Nanobody designs against PTS sugar transporter subunit IIB

The target was PTS sugar transporter subunit IIB from Intestinibaculum porci: MIKIMLCCGAGMSSSLLVTKMQQAASDMNEDVEIWANPISEVVEHPEVDVILLGPQIQYAQKSTQKIVGKDIPVINIDFRSYGRMDGASVLKAALKAYRTIHE

The starting nanobody, numbered sequentially rather than by an antibody scheme: QVQLQESGGGLVQAGDSLRLSCTTSGSSISDYEMGWFRQAPGEEREFGASIDIGGNAYYADSVKGRFTISRDNAKNTVYLQMNSLKAEDTAVYYCAAQRDEPDDPGGLTTYWGQGTQVTVSS

Structure prediction before any mutation:
């Protein structure tokens, strides 16, 4: 089970994107757990395999990557996927980042 | 690498219009997805709008119908036309640019401007 944490500043947008990603994971038969947290809580979730940053907090990508270390990819969600709530594209980006590191 | 500079902010009355500009240097915007974000005092930075390389625009619900994002690649400039401004639109507005970078395990790199203040009074 790959564990994916989404960090955004906007609560309503995060909930919808998580729901869309969960639906895409079911459609793709991917064994994932997906949830959202404020970025301030990143150290409270050492079990996470991938961190996704919504556009609102992408200024924090480098500092977050430093905090969690190289084995947990911290990736920025592209503006288009975020604006469209394209859960499938976001999920695929997260899985690609994880599998590139852990192959 | 790419540097972003916003301009056009200021103090306006509710109901007014304002156009923000974001000019890039160091690289052409033709390779970047561009966006506008805003941050009100005491709040987190909020997505407003984005425009992709092909010119397709996407908006947050809070600004849809009032704001229009556009790009002029020849001028290396992205615009945000803000109509029917409300007090709730008071914020620092940030331009952003996004592109894939070679050899970046995280995928994309996002570049930010310094921000321009927009204040809407009643």
């Amino acid at each position: 089970m790959i564990k994916i944490m989404l960090c955004c500043g906007a609560g309503m947008s995060s909930s919808l994107l998580v729901t869309k990603m969960q639906q895409a994971a079911s459609d793709m038969n991917e064994d994932v757990e997906i949830w959202a947290n404020p970025i301030s809580e990143v150290v409270e979730h050492p079990e996470v395999d991938v961190i996704l940053l919504g556009p609102q907090i992408q200024y924090a990508q480098k500092s977050t990557q430093k905090i969690v270390g190289k084995d947990i990819p911290v990736i920025n969600i592209d503006f288009r996927s975020y604006g469209r709530m394209d859960g499938a594209s976001v999920l695929k980006a997260a899985l690609k980042a994880y599998r590139t590191i852990h192959e | 690498q790419v540097q972003l500079q916003e301009s056009g902010g200021g103090l306006v009355q509710a109901g007014d219009s304002l156009r923000l500009s974001c000019t890039t240097s160091g690289s052409s915007i033709s390779d970047y997805e561009m966006g506008w974000f805003r941050q009100a005092p005491g709040e987190e930075r909020e997505f407003g709008a984005s425009i992709d390389i092909g010119g397709n625009a996407y908006y947050a619900d809070s600004v849809k119908g009032r704001f229009t994002i556009s790009r002029d690649n020849a001028k290396n400039t992205v615009y945000l036309q803000m109509n029917s401004l409300k007090a709730e639109d008071t914020a620092v507005y940030y331009c952003a640019a996004q592109r894939d970078e070679p050899d970046d395990p995280g995928g994309l790199t996002t570049y930010w401007g310094q921000g321009t203040q927009v204040t809407v009074s009643s």

All structures and binding outcomes here were computed predictions, and none was checked by experiment.

When the binder carried Gly35→Arg + Ser50→Ala, its predicted affinity fell far below that of the starting design, which remained the parent. Binder Ser50 had rested against target Phe79, with Gly35 just brushing the same ring. The mutant could not be placed reliably, perhaps because arginine needed room that glycine had left for Phe79.

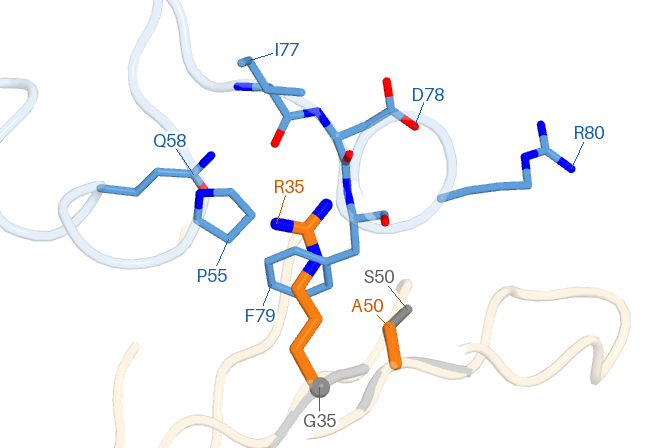
Gly35→Arg + Ser50→Ala laid onto the parent's pose near target Asp78, Phe79 and Arg80, with old side chains gray, new ones orange and target residues blue. These views use one predicted model apiece and draw its polar contacts as dashes; a bond that most other predictions lack is treated as absent in the text.

The affinity prediction for Ala96→Tyr + Ala97→Thr was a steep decline from the parent. In CDR3, binder Ala96 had packed against target Phe79 and its neighbor had grazed it. No dependable pose emerged, and the larger side chains may have crowded the ring.

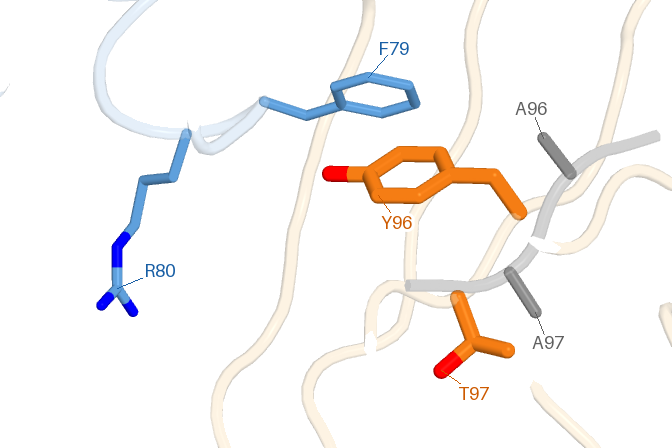
Ala96→Tyr + Ala97→Thr beside target Phe79 and Arg80.

With Gly35→Val + Asp52→Gln in place, the target was predicted to be engaged far worse than by the parent. Binder Asp52 had formed a salt bridge with target Arg80, which neutral glutamine could not do, while valine added bulk beside target Phe79. The pose was too uncertain to separate these effects.

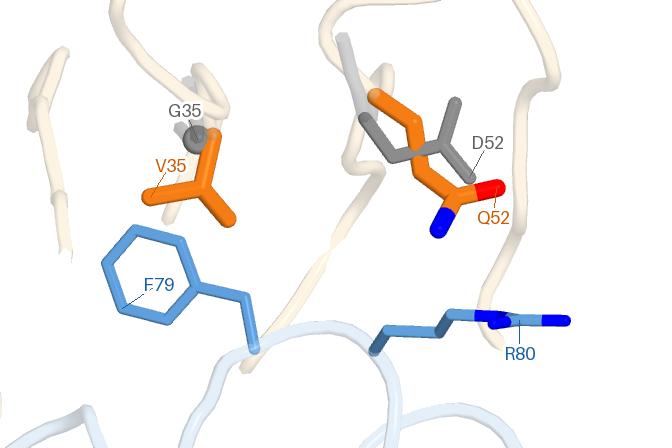
Gly35→Val + Asp52→Gln beside target Phe79 and Arg80.

Once Gly107→Asn + Leu108→Val was introduced, predicted binding improved, and this design became the parent. Binder Gly107 had made no steady contact, whereas asparagine packed against target Ile75 and hydrogen-bonded to target Asn76, including its backbone. Binder Val108 kept leucine's packing on target Asn76 and Asp78 and added a backbone hydrogen bond to Asn76. Elsewhere, binder Glu33 gained a salt bridge to target Arg80. A short amide probably suited the exposed edge of this target strand, though the two mutations arrived together.

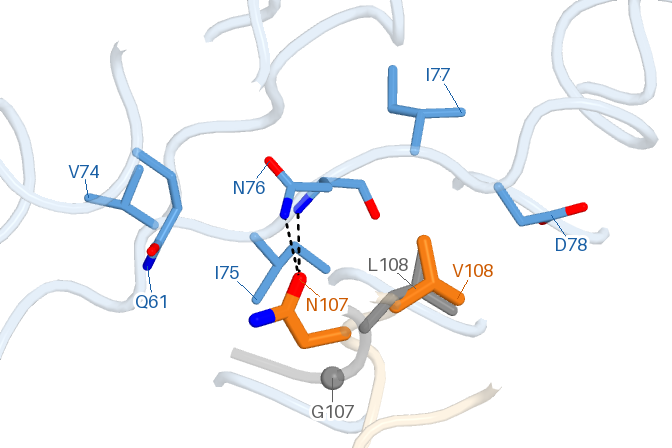
Gly107→Asn + Leu108→Val along target Ile75, Asn76 and Asp78.

When the binder carried Gln98→Lys + Asn107→Met, its predicted affinity dropped sharply, and no reliable pose was found. Binder Gln98 had lain against target Asp78 and Phe79 and hydrogen-bonded to the Phe79 backbone, while binder Asn107 had bonded to target Asn76. Both mutations removed an amide, a group able to donate and accept hydrogen bonds.

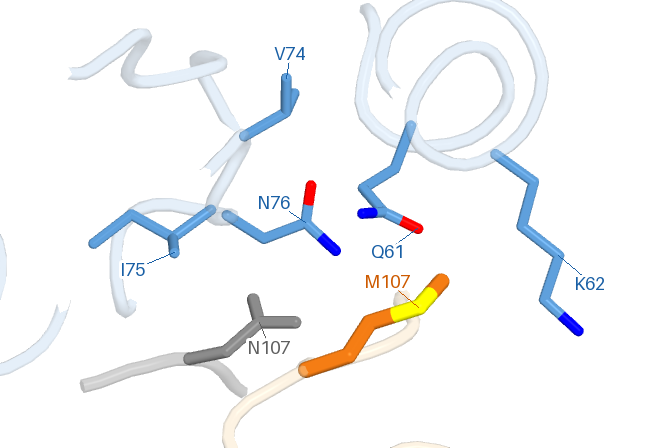
Asn107→Met near target Gln61, Ile75 and Asn76.

The affinity prediction for Gly54→Tyr + Val108→Leu was a decline from the parent. Binder position 54 made no steady contact either way, and the restored leucine met target Asn76 and Asp78 just as valine had. These local contacts did not explain the result, although the salt bridge from binder Glu33 to target Arg80 was lost.

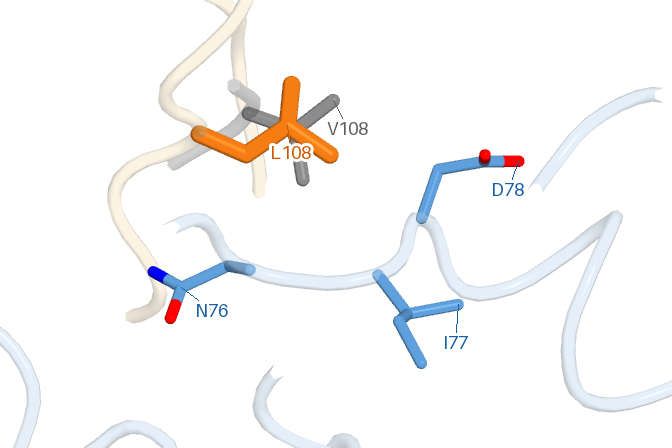
Val108→Leu beside target Asn76, Ile77 and Asp78.

With Gly106→Tyr + Asn107→Leu in place, modelled engagement was worse than the parent's. Binder Tyr106 packed on target helix residues Lys96 and Ala97, where glycine had only skimmed the surface. Binder Leu107, however, gave up the hydrogen bonds to target Asn76 and only grazed Ile75. The added packing apparently did not make up for the losses.

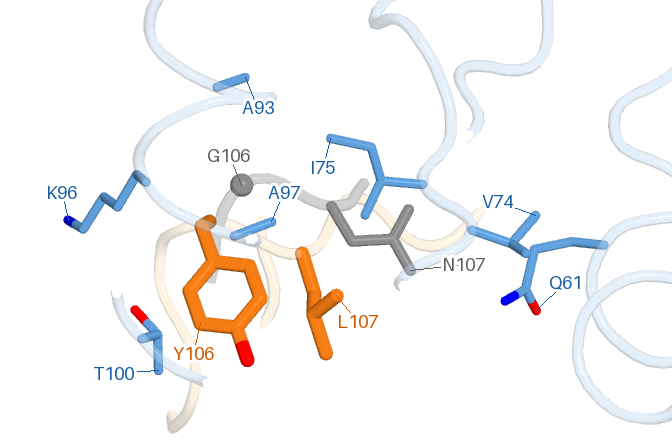
Gly106→Tyr + Asn107→Leu near target Ile75, Lys96 and Ala97.

Once Ala97→Ser + Asn107→Arg was introduced, predicted binding weakened. Binder Ser97 brushed target Phe79 as alanine had. Binder Arg107 still lay against target Ile75 but made no hydrogen bonds to Asn76, suggesting that a long polar side chain could not stand in for a short one.

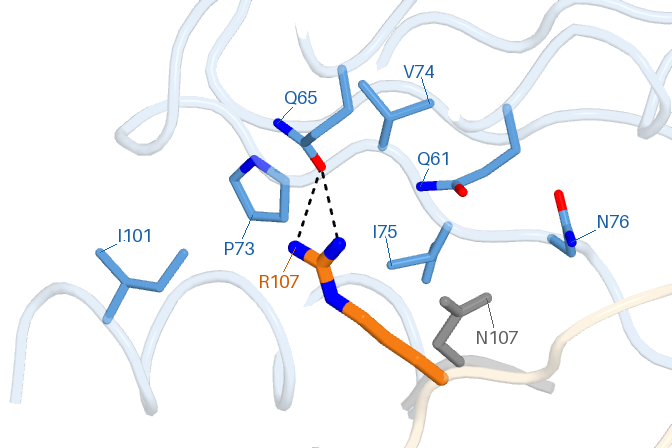
Asn107→Arg near target Gln61, Ile75 and Asn76.

When the binder carried Asp103→Glu + Pro105→Asn, its predicted affinity rose, and this design became the parent. Binder Glu103 just reached target Lys96, where aspartate had made no steady contact. Binder Asn105 touched target Lys96 and Thr100 more lightly than proline had. New hydrogen bonds joined the binder Asp104 backbone to target Lys96 and binder Gln98 to target Asp78, so removing the rigid proline may have let CDR3 settle differently.

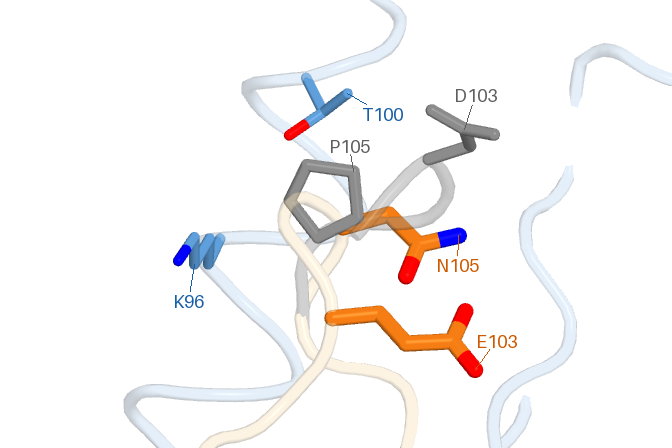
Asp103→Glu + Pro105→Asn beside target Lys96 and Thr100.

The affinity prediction for Gly35→Arg + Asn56→His was a large decline, with no trustworthy pose. In the parent, binder Gly35 had only brushed target Phe79, and binder Asn56 target Arg84. Arginine at position 35 had now given this result with two different partners, pointing to a lack of space there.

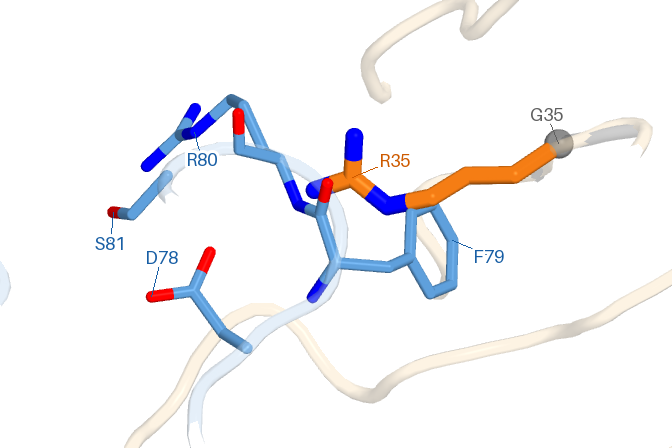
Gly35→Arg laid onto the parent's pose near target Asp78, Phe79 and Arg80.

With Arg99→Asp + Asp100→Arg in place, the target was predicted to be engaged better, and this design became the parent. Neither CDR3 position made steady contact with the target before or after, so the contacts offered no explanation. Swapping the charges might have affected the loop's own shape.

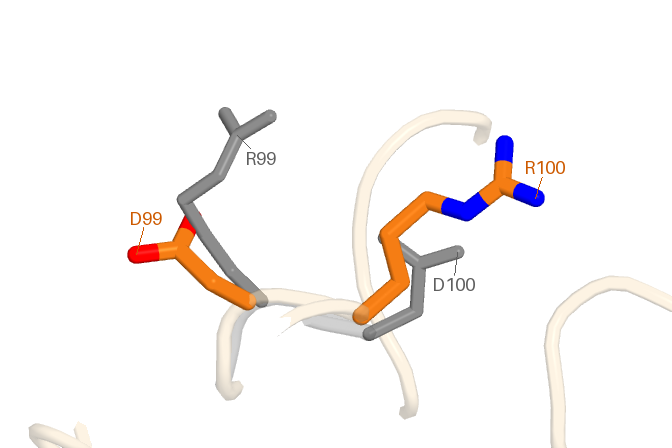
Arg99→Asp + Asp100→Arg, with no target residue close enough to be drawn.

Once Asp52→Gln + Gly106→Pro was introduced, predicted binding weakened greatly. Binder Gln52 still lay against target Arg80, but without the salt bridge. Binder Pro106 packed on target Ala93, Lys96 and Ala97 more fully than glycine had. The lost charge pair, a stiffer loop or both could have been responsible.

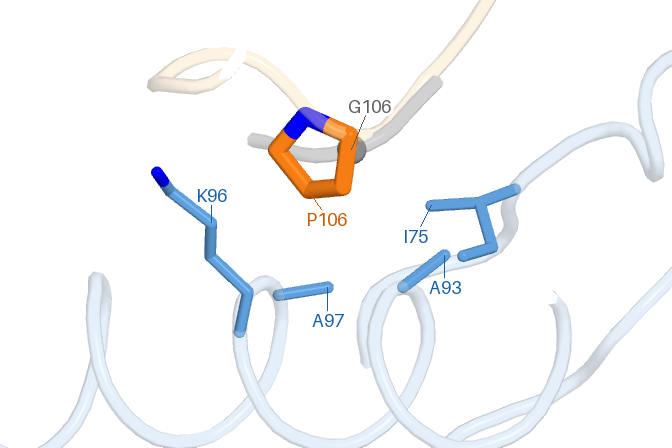
Gly106→Pro against target Ile75, Ala93, Lys96 and Ala97.

When the binder carried Gly35→Lys + Tyr58→Gln, its predicted affinity fell steeply, and it could not be positioned with confidence. Lysine put another long side chain next to target Phe79, while glutamine removed the binder ring that had covered target Gly83 and Arg84. Crowding at position 35 again seemed plausible.

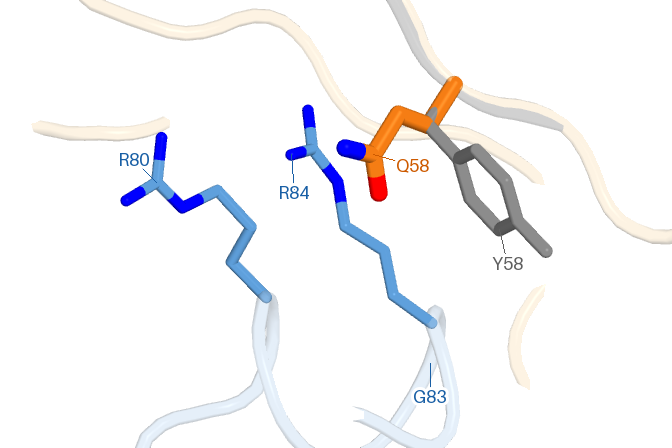
Tyr58→Gln laid onto the parent's pose near target Arg80, Gly83 and Arg84.

The affinity prediction for Glu33→Tyr + Asn105→Ile was far below the parent's. In CDR1, binder Tyr33 packed on target Phe79 and Arg80 and hydrogen-bonded to Arg80, but glutamate's salt bridge was gone. Binder Ile105 lay against target Ile75 and Ala93, abandoning the parent's backbone hydrogen bond to target Ala97. Extra hydrophobic contact seemed a poor exchange for these polar links.

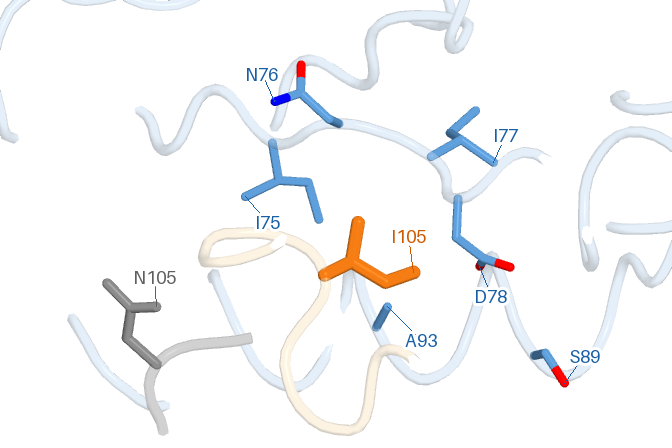
Asn105→Ile near target Ile75, Asn76 and Ala93, with the parent laid onto the new pose.

With Tyr58→Glu + Asp104→Asn in place, modelled engagement was worse than the parent's. Binder Glu58 still packed on target Gly83 and Arg84 but formed no salt bridge, and binder position 104 still only grazed target Lys96 and Thr100. Binder Glu33 also lost its salt bridge to target Arg80. A flat ring may have covered this stretch of helix better than an acid.

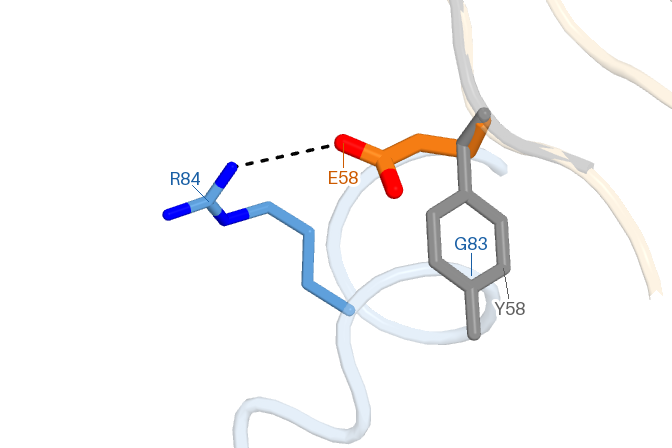
Tyr58→Glu beside target Gly83 and Arg84, with the parent laid onto the new pose.

Once Glu33→Trp + Gly106→Val was introduced, predicted binding became much weaker. Binder Trp33 rested on target Asp78, removing a like-charge pairing there but also the salt bridge to Arg80. Binder Val106 made only faint contact with target Ile75 and Ala93, and binder Asn107 lost a hydrogen bond to target Gln61, hinting at a disturbed loop.

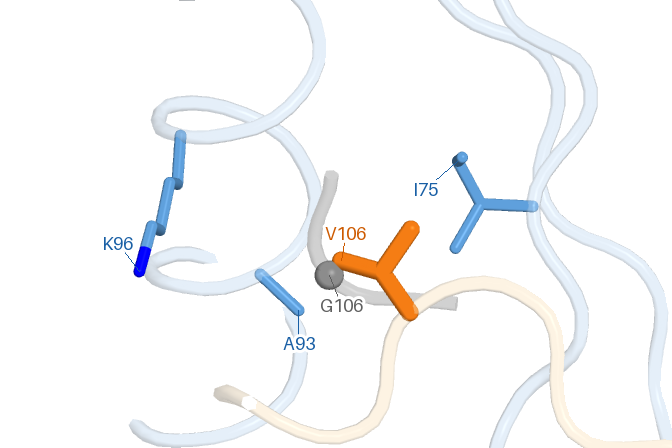
Gly106→Val near target Ile75, Ala93 and Lys96.

When the binder carried Asn105→Ala + Gly106→Asn, its predicted affinity dropped a long way. Binder Ala105 lost the backbone hydrogen bond to target Ala97, and binder Asn106 merely brushed target Asn76, Ala93 and Lys96. The loop may have needed glycine's backbone freedom to lie against the target helix.

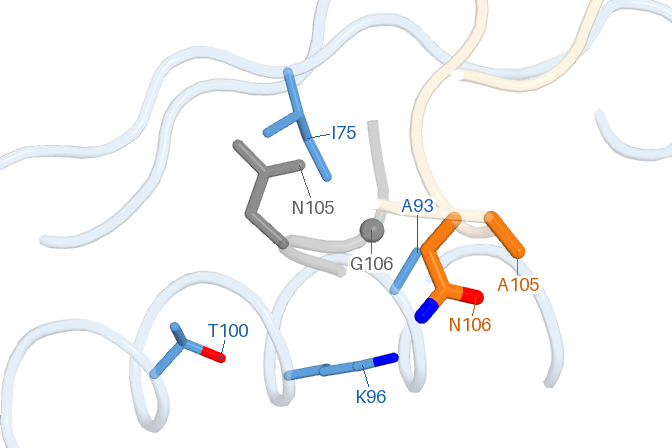
Asn105→Ala + Gly106→Asn near target Ile75, Ala93, Lys96 and Thr100.

The affinity prediction for Glu33→Gln + Asn107→Leu was a large decline from the parent. Binder Gln33, similar in size to glutamate but neutral, traded the salt bridge with target Arg80 for a hydrogen bond to its backbone. Binder Leu107 packed on target Gln61 and Ile75 but could not make asparagine's hydrogen bonds to Gln61 and Asn76. Both polar losses probably mattered.

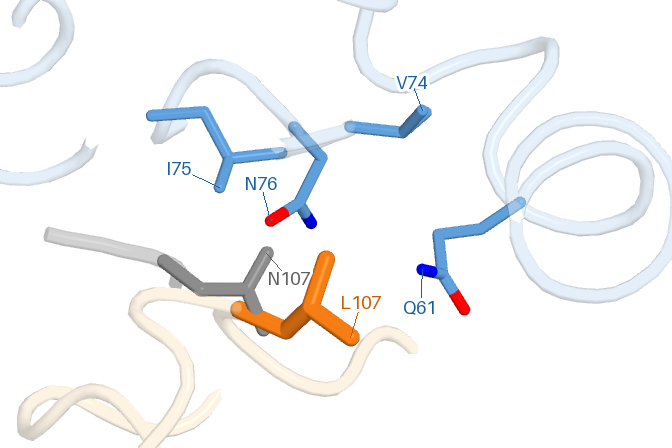
Asn107→Leu near target Gln61, Ile75 and Asn76.

With Ala96→Ile + Asn107→Leu in place, the target was predicted to be engaged worse than by the parent. Binder Ile96 packed on target Phe79 as alanine had, while binder Leu107 again lacked the hydrogen bonds to target Gln61 and Asn76. The decline was smaller than with Glu33→Gln as the partner, consistent with the charge at position 33 being useful.

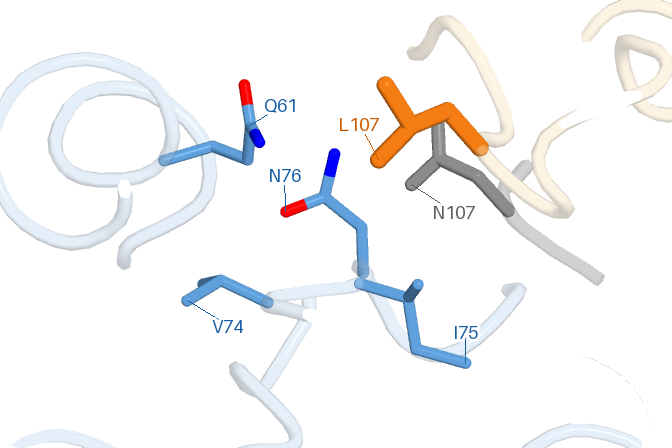
Asn107→Leu beside target Gln61, Val74, Ile75 and Asn76.

The best design overall carried Arg99→Asp + Asp100→Arg + Asp103→Glu + Pro105→Asn + Gly107→Asn + Leu108→Val, all in CDR3. It had a confidently modelled interface and was predicted to bind far better than the starting nanobody.

Its sequence was: QVQLQESGGGLVQAGDSLRLSCTTSGSSISDYEMGWFRQAPGEEREFGASIDIGGNAYYADSVKGRFTISRDNAKNTVYLQMNSLKAEDTAVYYCAAQDREPEDNGNVTTYWGQGTQVTVSS

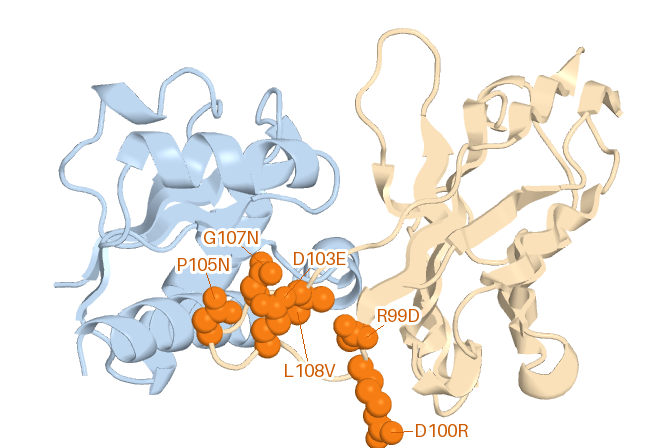
The whole final complex, with the target pale blue, the binder pale orange and side chains that differ from the start as orange spheres.

The predictions favored a binder that enclosed target Phe79, using Phe37, Ser50, Ala96, Gln98 and Thr110, with glycine leaving room at position 35. They favored acids at binder positions 33 and 52 to pair with target Arg80, and tyrosine at binder position 58 over target Gly83 and Arg84. In CDR3, the preferred pattern was Gln98 bonding to target Asp78 and Phe79, Asn105 and a flexible Gly106 beside the target helix, and Asn107 with Val108 hydrogen-bonding to target Asn76.

The changes to avoid, by these predictions, were any larger residue at binder position 35, tyrosine at 96, neutral replacements at 33 or 52, a side chain at 106, and a hydrophobic or long residue at 107. Since mutations always came in pairs, these preferences were inferences, strongest where the same outcome recurred with different partners.